# Side-chain replacements in a minibinder against a MarR family regulator

The target is a MarR family winged helix-turn-helix transcriptional regulator from Salinivibrio.

Target sequence: MEPFPSAACQAFKKQILAFRALVSQEFHPVQMMIFLDVINQPKGTVTASYVQHAYGVSQVSASRHCRALTKRVNANRAGHDLCYWQLDDYDFRTKVLVLTEKGEQVAEEMRQHFSR

Starting minibinder sequence: MNLKELFKDFEKEVKKSKKKDELKKLLKGFKADLELYQNLKKKGKDKKSIKQAETYAFFFAYKIMEELLND

Predicted complex (target, then binder):
């Protein structure tokens, strides 16, 4: 019996399963998208404001998703520890997401799943 | 990303699913955002609007896959 009839559906499934295996079974899809932007965009691009406006989510939701990529969502809940906040080189009032060592390792493994 | 091919595959898999009536609603959402994405790219609109449409399409695709994997 053949597997799924299309390579696109199987590739997407493998990408989702890889994210869940490497990070968390509760890795939210918006957080996956933010993480991919941190990997692929120039350093300094991904802020909470960027996420709010680029993804069309509320300010509160953008902030929560960004925090979920860092060490802590809040005092009571750990995040994925894929990113950390760094002050922007040009605007010291703005924080940008930057990969942690764990984030770098996950990014490297995920590149194999996004190669064409 | 091949979102058009993914949509076609999802249509086939949803048709086989015991949850097809529920999943058809998600397919409508995916299709709407995919079409918006394609139209914005074709017209050369701002990158922010294009990314927004892509993000919502990805969200629907993720929800469809999640439901199919739990089927």
């Amino acid at each position: 019996m053949e597997p799924f009839p299309s390579a696109a559906c199987q590739a997407f499934k493998k990408q989702i399963l890889a994210f869940r295996a490497l990070v968390s079974q509760e890795f939210h899809p918006v957080q996956m998208m933010i993480f991919l932007d941190v990997i692929n965009q120039p350093k300094g691009t991904v802020t909470a404001s960027y996420v709010q406006h680029a993804y069309g989510v509320s300010q509160v939701s953008a902030s929560r998703h960004c925090r979920a990529l860092t060490k802590r969502v809040n005092a009571n809940r750990a995040g994925h520890d894929l990113c950390y906040w760094q002050l922007d080189d040009y605007d010291f009032r703005t924080k940008v997401l930057v990969l942690t060592e764990k984030g770098e390792q996950v990014a490297e493994e995920m590149r194999q799943h996004f190669s064409r | 990303m091949n979102l058009k091919e993914l949509f076609k595959d999802f249509e086939k898999e949803v048709k086989k699913s015991k949850k097809k009536d529920e999943l058809k609603k998600l397919l409508k959402g995916f299709k709407a955002d995919l079409e918006l994405y394609q139209n914005l790219k074709k017209k050369g609109k701002d990158k922010k609007s294009i990314k927004q449409a892509e993000t919502y399409a990805f969200f629907f695709a993720y929800k469809i896959m999640e439901e199919l994997l739990n089927d």

All structures and binding outcomes here are computer predictions, and none is measured in an experiment.

1. If the replacement E5M were made in the starting binder, our reference for comparison, binding would probably be about the same. Glu5, in the binder's first helix, only grazes target Ala8, and methionine does likewise. The position seems too peripheral for the extra hydrophobic surface to help, and the reference stays.

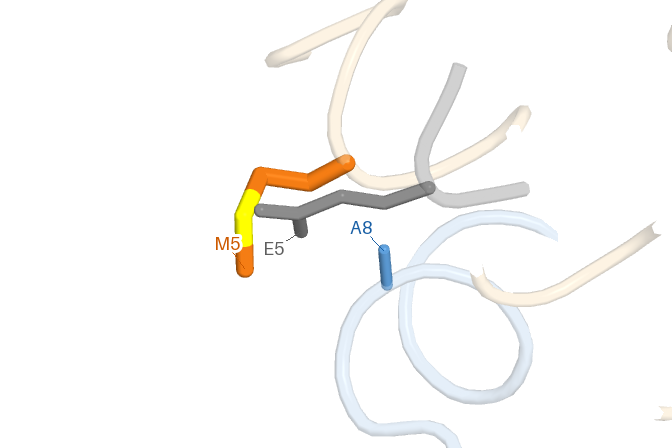
E5M beside target Ala8, with the old side chain in gray, the new one in orange and target residues in blue. Dashes in these pictures mark polar contacts in a single prediction; some don't hold up in repeat predictions, and the text doesn't count them.

2. The predicted effect of D9M is that binding gets weaker. Binder Asp9, also in the first helix, hydrogen-bonds to target Ser6 and the backbone of Cys9. This design cannot be placed reliably on the target, but methionine lacks the carboxylate that suits such polar partners. Asp9 is kept.

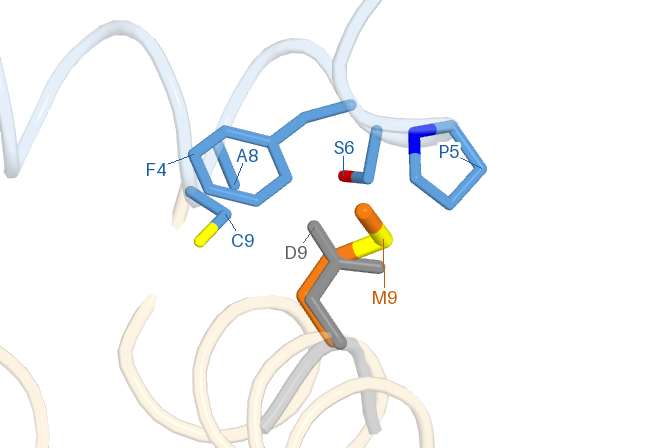
D9M laid onto the reference pose, near target Ser6, Ala8 and Cys9.

3. With L6K, M65S and L69S, the modelled complex seems more loosely bound. Binder Leu6 rests against target Ala8, Cys9 and Phe12. In the third helix, Met65 meets target Phe12 and Lys13, and Leu69 meets Lys13. The new pose is uncertain, but making all three polar plausibly strips away useful hydrophobic packing. The reference stands.

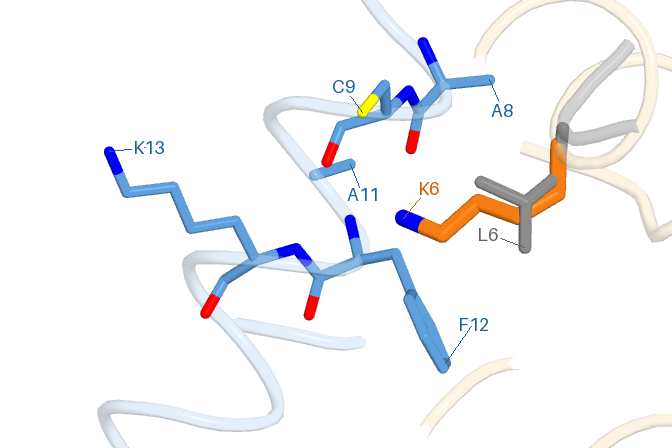
L6K laid onto the reference pose, near target Ala8, Cys9 and Phe12.

4. If F58Y were made, binding would probably be little changed. Phe58, in the binder's third helix, lies against the nonpolar target residues Phe12, Pro29 and Met33. Tyrosine preserves the ring, but without a dependable pose we cannot say how its hydroxyl is accommodated. Phe58 stays.

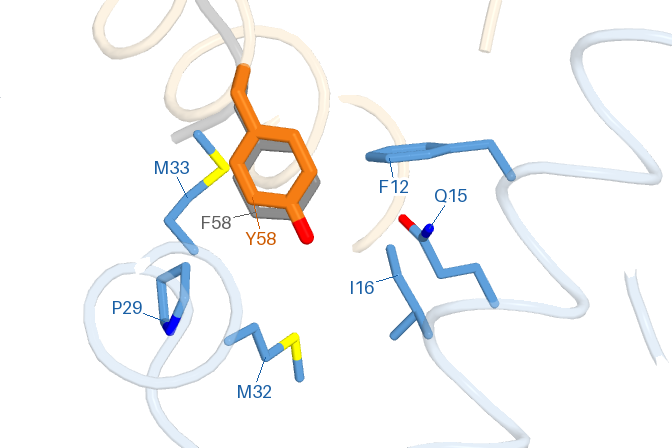
F58Y among target Phe12, Pro29 and Met33.

5. The predicted effect of F10I, K51A and F59W together is that binding gets weaker. In the reference, binder Phe10 touches target Cys9 and Phe12, Lys51 forms a salt bridge with target Asp37, and Phe59 covers target Pro29. The design removes a ring and a charge while enlarging another ring. No clear pose emerges to separate these effects, and none of the replacements is kept.

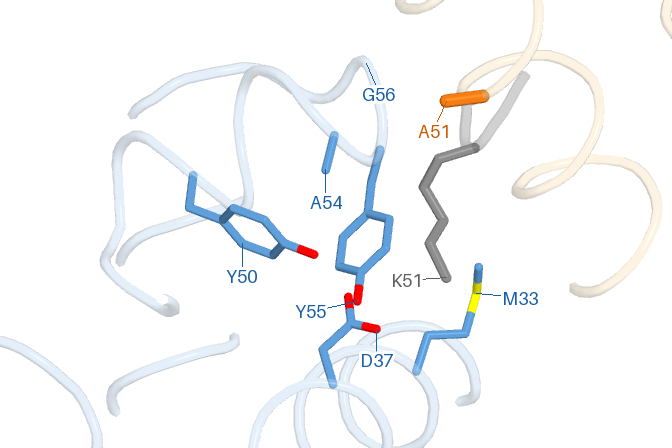
K51A near target Asp37 and Tyr55.

6. With N2D and F59L, the modelled complex seems much more tightly bound. Binder position 2, in the opening loop, has no lasting target contact before or after. Leu59 retains the contact with target Pro29 and adds Val30, while binder Met1 gains target Ala11. Branched leucine may fit this nonpolar surface better than a flat ring, though neither replacement is tested alone. This design becomes the reference.

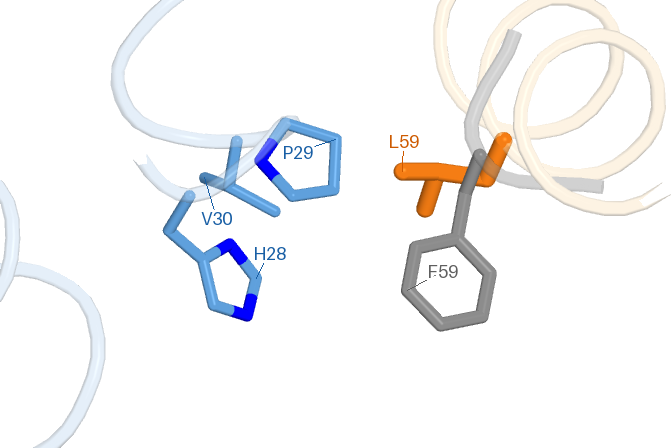
F59L beside target Pro29 and Val30.

7. If L6I were made, binding would probably be compromised. Isoleucine touches the same target residues as leucine: Ala8, Cys9 and Phe12. However, binder Met1 loses target Ala11, Asp9 loses a hydrogen bond to the target's Ala8 backbone, and Met65 trades target Cys9 for Ile16. Branching closer to the backbone may disturb how the first helix sits. Leu6 remains.

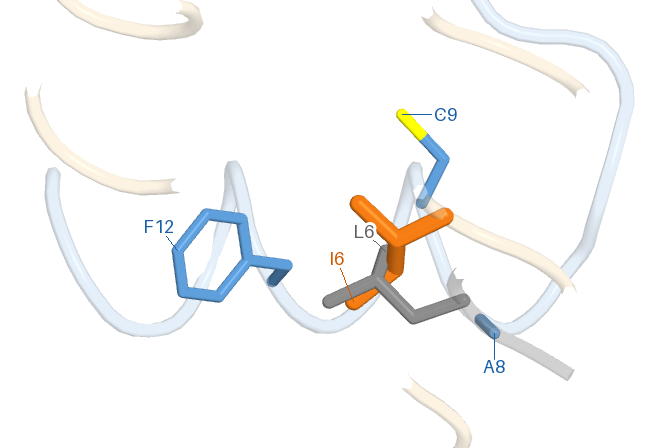
L6I against target Ala8, Cys9 and Phe12.

8. The expected effect of A61M with Y62L is that binding gets much weaker. Binder Ala61 sits against target Phe12, while Tyr62 contacts target Ile16, Pro29 and Met32 and hydrogen-bonds to Arg20. Methionine might crowd Phe12, and leucine might fill the neighbouring space poorly, but the pose is too uncertain to tell. Both replacements are dropped.

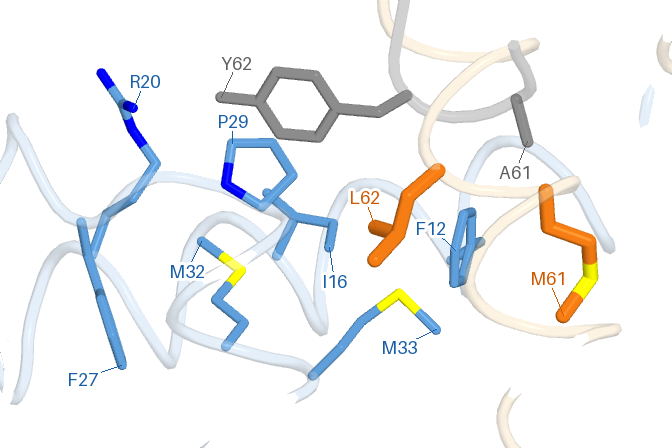
Y62L and A61M near target Phe12, Ile16, Arg20 and Met32.

9. With D9Q and M65Q, the modelled complex seems far more loosely bound. Binder Asp9 hydrogen-bonds to target Ser6 and the backbone of Ala8 and Cys9, and Met65 lies against target Cys9, Phe12 and Lys13. No trustworthy pose is found. Glutamine may be too long and neutral for the first site and too polar for the second. The reference is unchanged.

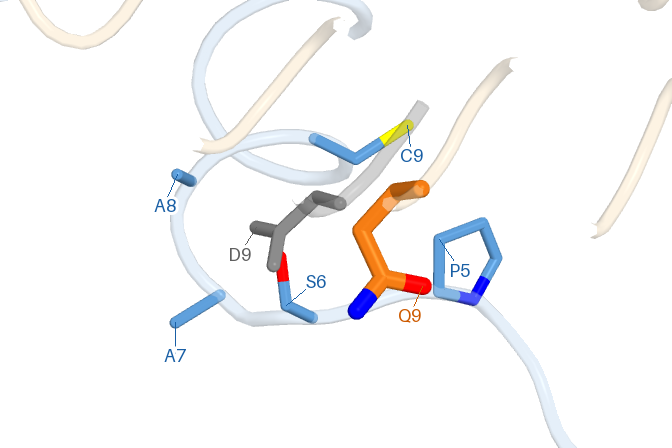
D9Q near target Ser6, Ala8 and Cys9.

10. If Y56R were made, binding would probably be improved. Binder Tyr56, in the third helix, hydrogen-bonds to the backbone of target Gly56, whereas arginine has no persistent contact here. Instead, binder Gln52 gains a hydrogen bond to the target's His53 backbone and touches Gly56. The benefit may be indirect, with removal of the ring letting this end of the helix settle. This design is the new reference.

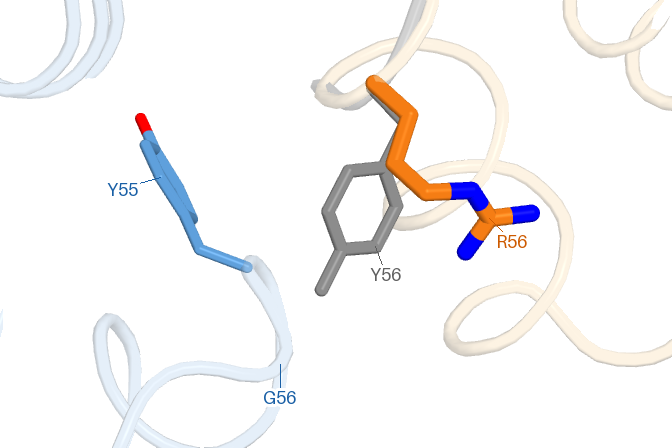
Y56R near target Tyr55 and Gly56.

11. The predicted effect of E5A, Y62M and E66Q together is that binding gets stronger. Binder Ala5 remains at the margin. Met62 gives up tyrosine's contacts with target Arg20 and Pro29, keeps Ile16 and Met32, and adds Phe12 and Met33, a hydrophobic setting suited to its flexible chain. Gln66 exchanges a salt bridge with target Arg20 for a hydrogen bond, and also reaches Pro29 and the Phe27 backbone. The pose shifts, bringing binder Asp9 and Phe10 against target Phe4. Credit cannot be divided, and all three replacements enter the reference.

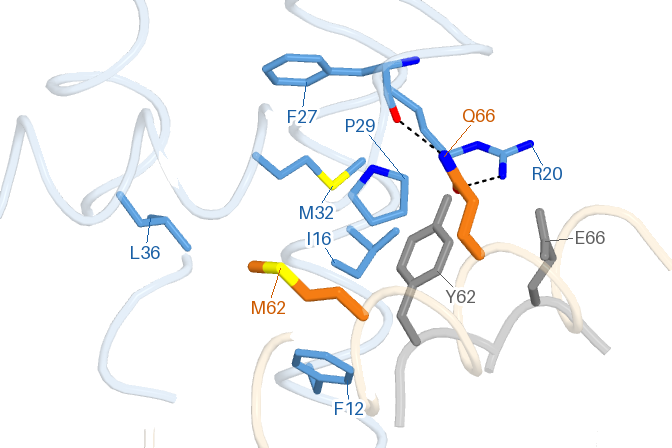
Y62M and E66Q near target Phe12, Ile16, Arg20, Phe27 and Met32.

12. With T55S and N70D, the modelled complex seems about as tightly bound as before. Lacking threonine's methyl group, binder Ser55 only brushes target Met33 and Tyr55. At the far end of the third helix, Asp70 turns a hydrogen bond with target Arg20 into a salt bridge, and Gln66 trades target Pro29 for Ile16. With no net gain, the reference stays.

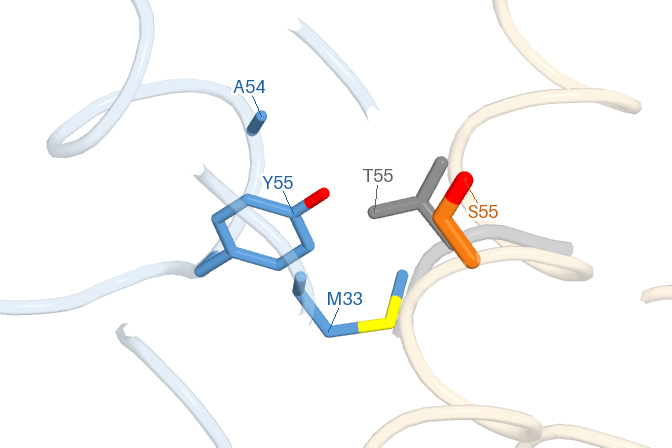
T55S beside target Met33 and Tyr55.

13. If K63V were made, binding would probably be severely compromised. Valine touches target Pro29, just as binder Lys63 does. Further along the same helix, however, Gln52 loses target Ala54, and Arg56 loses the hydrogen bonds it now makes to the target's His53 and Ala54 backbone. Valine's low helix propensity or the lost charge could be responsible. Lys63 is retained.

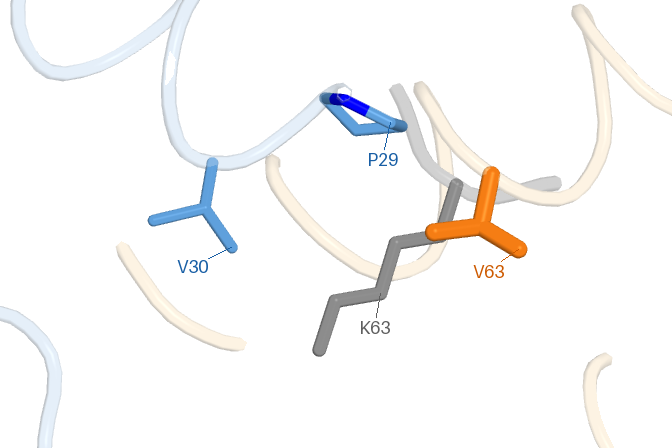
K63V near target Pro29 and Val30.

14. The computed effect of K63M is that binding gets weaker. The contact with target Pro29 survives, but binder Gln52 and Arg56 lose their hydrogen bonds to the target backbone at His53 and Ala54. Methionine is long and helix-friendly like lysine, yet still falls short, suggesting that the positive charge matters. The reference keeps Lys63.

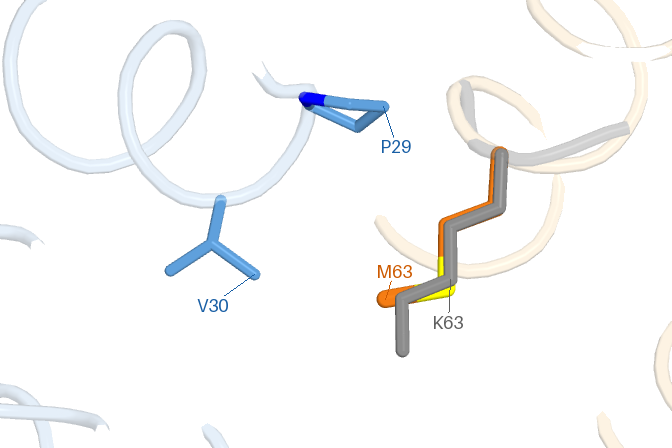
K63M near target Pro29 and Val30.

15. With N70D alone, the modelled complex seems much more loosely bound. Binder Asp70 again forms a salt bridge with target Arg20, and Met62 gains target Pro29, but Arg56 loses both hydrogen bonds to the target backbone. An added salt bridge may thus come at a cost elsewhere. The contacts do not explain why this replacement is tolerated alongside T55S. Asn70 stays.

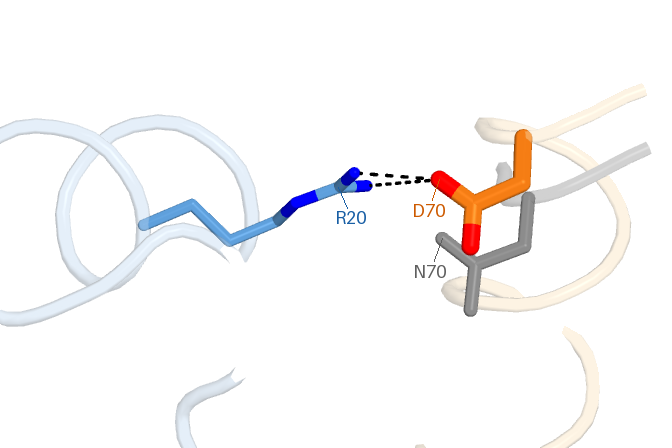
N70D beside target Arg20.

16. If Q52E, F58L and M62Y were made, binding would probably be greatly compromised. Binder Glu52 cannot donate glutamine's hydrogen bond to the target's His53 backbone, and the smaller Leu58 loses target Phe12. Tyr62 adds target Pro29 and a hydrogen bond to Gln15, and Lys51 pairs with target Asp37. Meanwhile, binder Asp9 and Phe10 lose target Phe4, and Phe10 loses Cys9. The losses appear to dominate, and the reference stands.

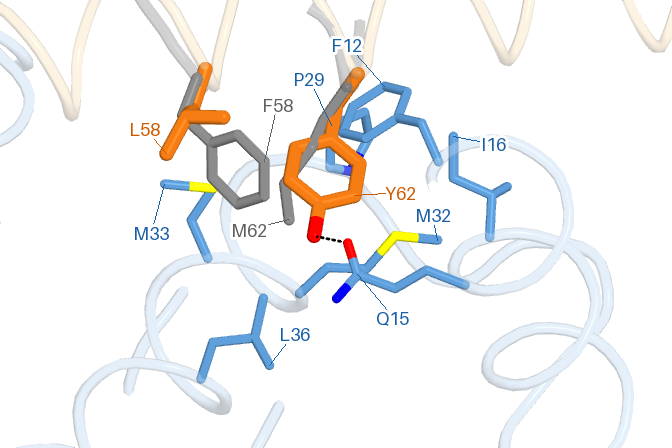
M62Y and F58L near target Phe12, Gln15, Pro29 and Met33.

17. The predicted effect of K51H with K63M is that binding gets much weaker. Binder Lys51 only skims target Gln41, whereas histidine hydrogen-bonds to target Tyr50, and Met63 still touches target Pro29. In the first helix, Asp9, Phe10 and Glu13 lose target Phe4, Cys9 and Pro3, respectively. K63M is already unfavorable alone, and histidine may add to the penalty. Neither is adopted.

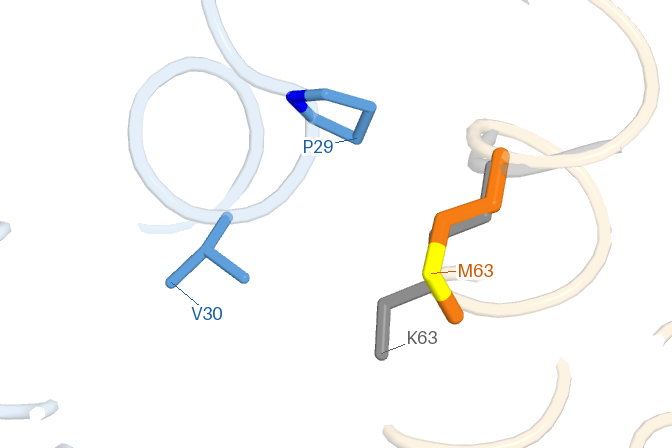
K63M in this design, near target Pro29 and Val30.

18. With D9E and M62Y, the modelled complex seems far more loosely bound. Binder Glu9 preserves the hydrogen bonds to target Ser6, and Tyr62 again adds target Gln15 and Pro29. Yet Phe10 loses target Cys9, and Arg56 loses its hydrogen bonds to the target backbone. Either larger side chain could be nudging the helices out of place. The reference is retained.

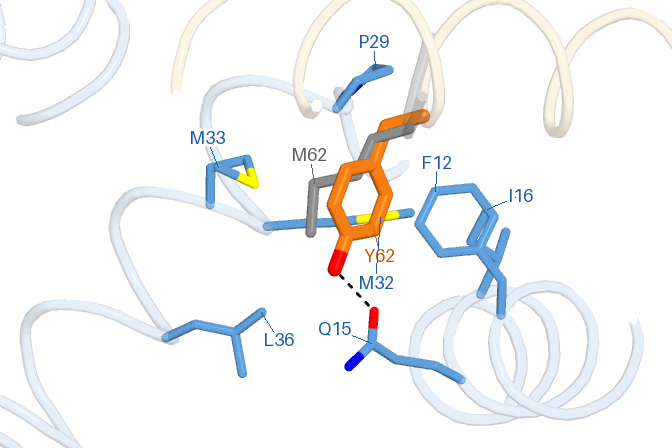
M62Y among target Phe12, Gln15, Ile16, Pro29 and Met32.

19. If D2K and A5S were made, binding would probably be badly compromised. Binder position 2 loses its faint contact with target Ala8, while Ser5, like alanine, just grazes target Ser6 and Ala8. Binder Asp9 and Phe10 lose target Phe4, and Glu13 loses target Pro3. Reversing the charge near the helix's amino end and introducing serine could both destabilize that helix. Both replacements are dropped.

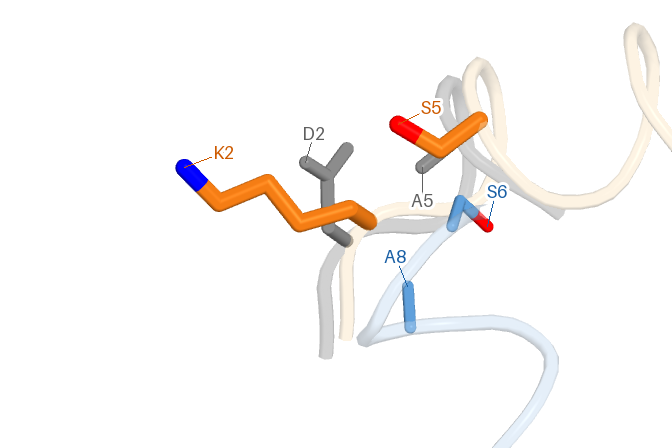
A5S and D2K near target Ser6 and Ala8.

The best design overall is design 11, carrying N2D, E5A, Y56R, F59L, Y62M and E66Q. It is predicted to bind much more strongly than the starting binder, with a confidently modelled interface.

Final sequence: MDLKALFKDFEKEVKKSKKKDELKKLLKGFKADLELYQNLKKKGKDKKSIKQAETRAFLFAMKIMQELLND

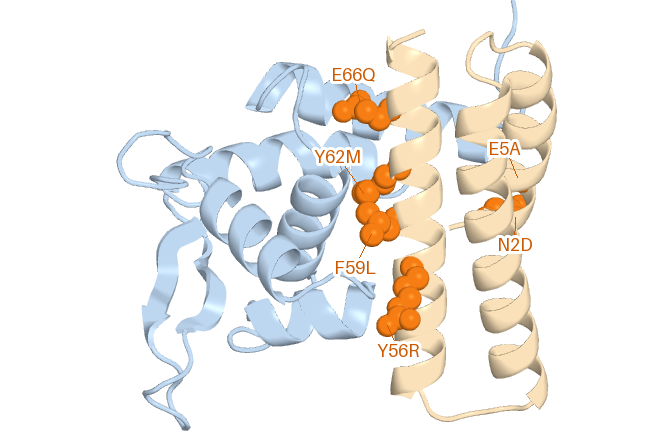
The final complex, with the target in pale blue, the binder in pale orange and the side chains that differ from the start as orange spheres.

The predictions favor a hydrophobic core around target Phe12, Ile16, Met32 and Met33, supplied by binder Leu6, Phe10, Phe58, a small Ala61, flexible Met62 and Met65, and Leu69. Beside it, Leu59 covers target Pro29 and Val30, and binder Phe10, Met65 and Leu68 meet target Phe4.

At the edges, they favor a short, acidic Asp9 at target Ser6, the neutral amides Gln66 and Asn70 at target Arg20, and the hydrogen-bond donors Gln52 and Arg56 at the target's His53 and Ala54 backbone. Lysine is preferred at binder position 63, beside target Pro29. Several of these preferences rest on combined replacements and are therefore less certain.

The predictions argue against isoleucine at binder position 6, methionine at 9, and valine or methionine at 63. More tentatively, they disfavor polar residues in the core and a return to tyrosine at 62. A new hydrogen bond or salt bridge is no assurance of better predicted binding, especially when contacts at target Phe4 or the His53 and Ala54 backbone are lost in exchange.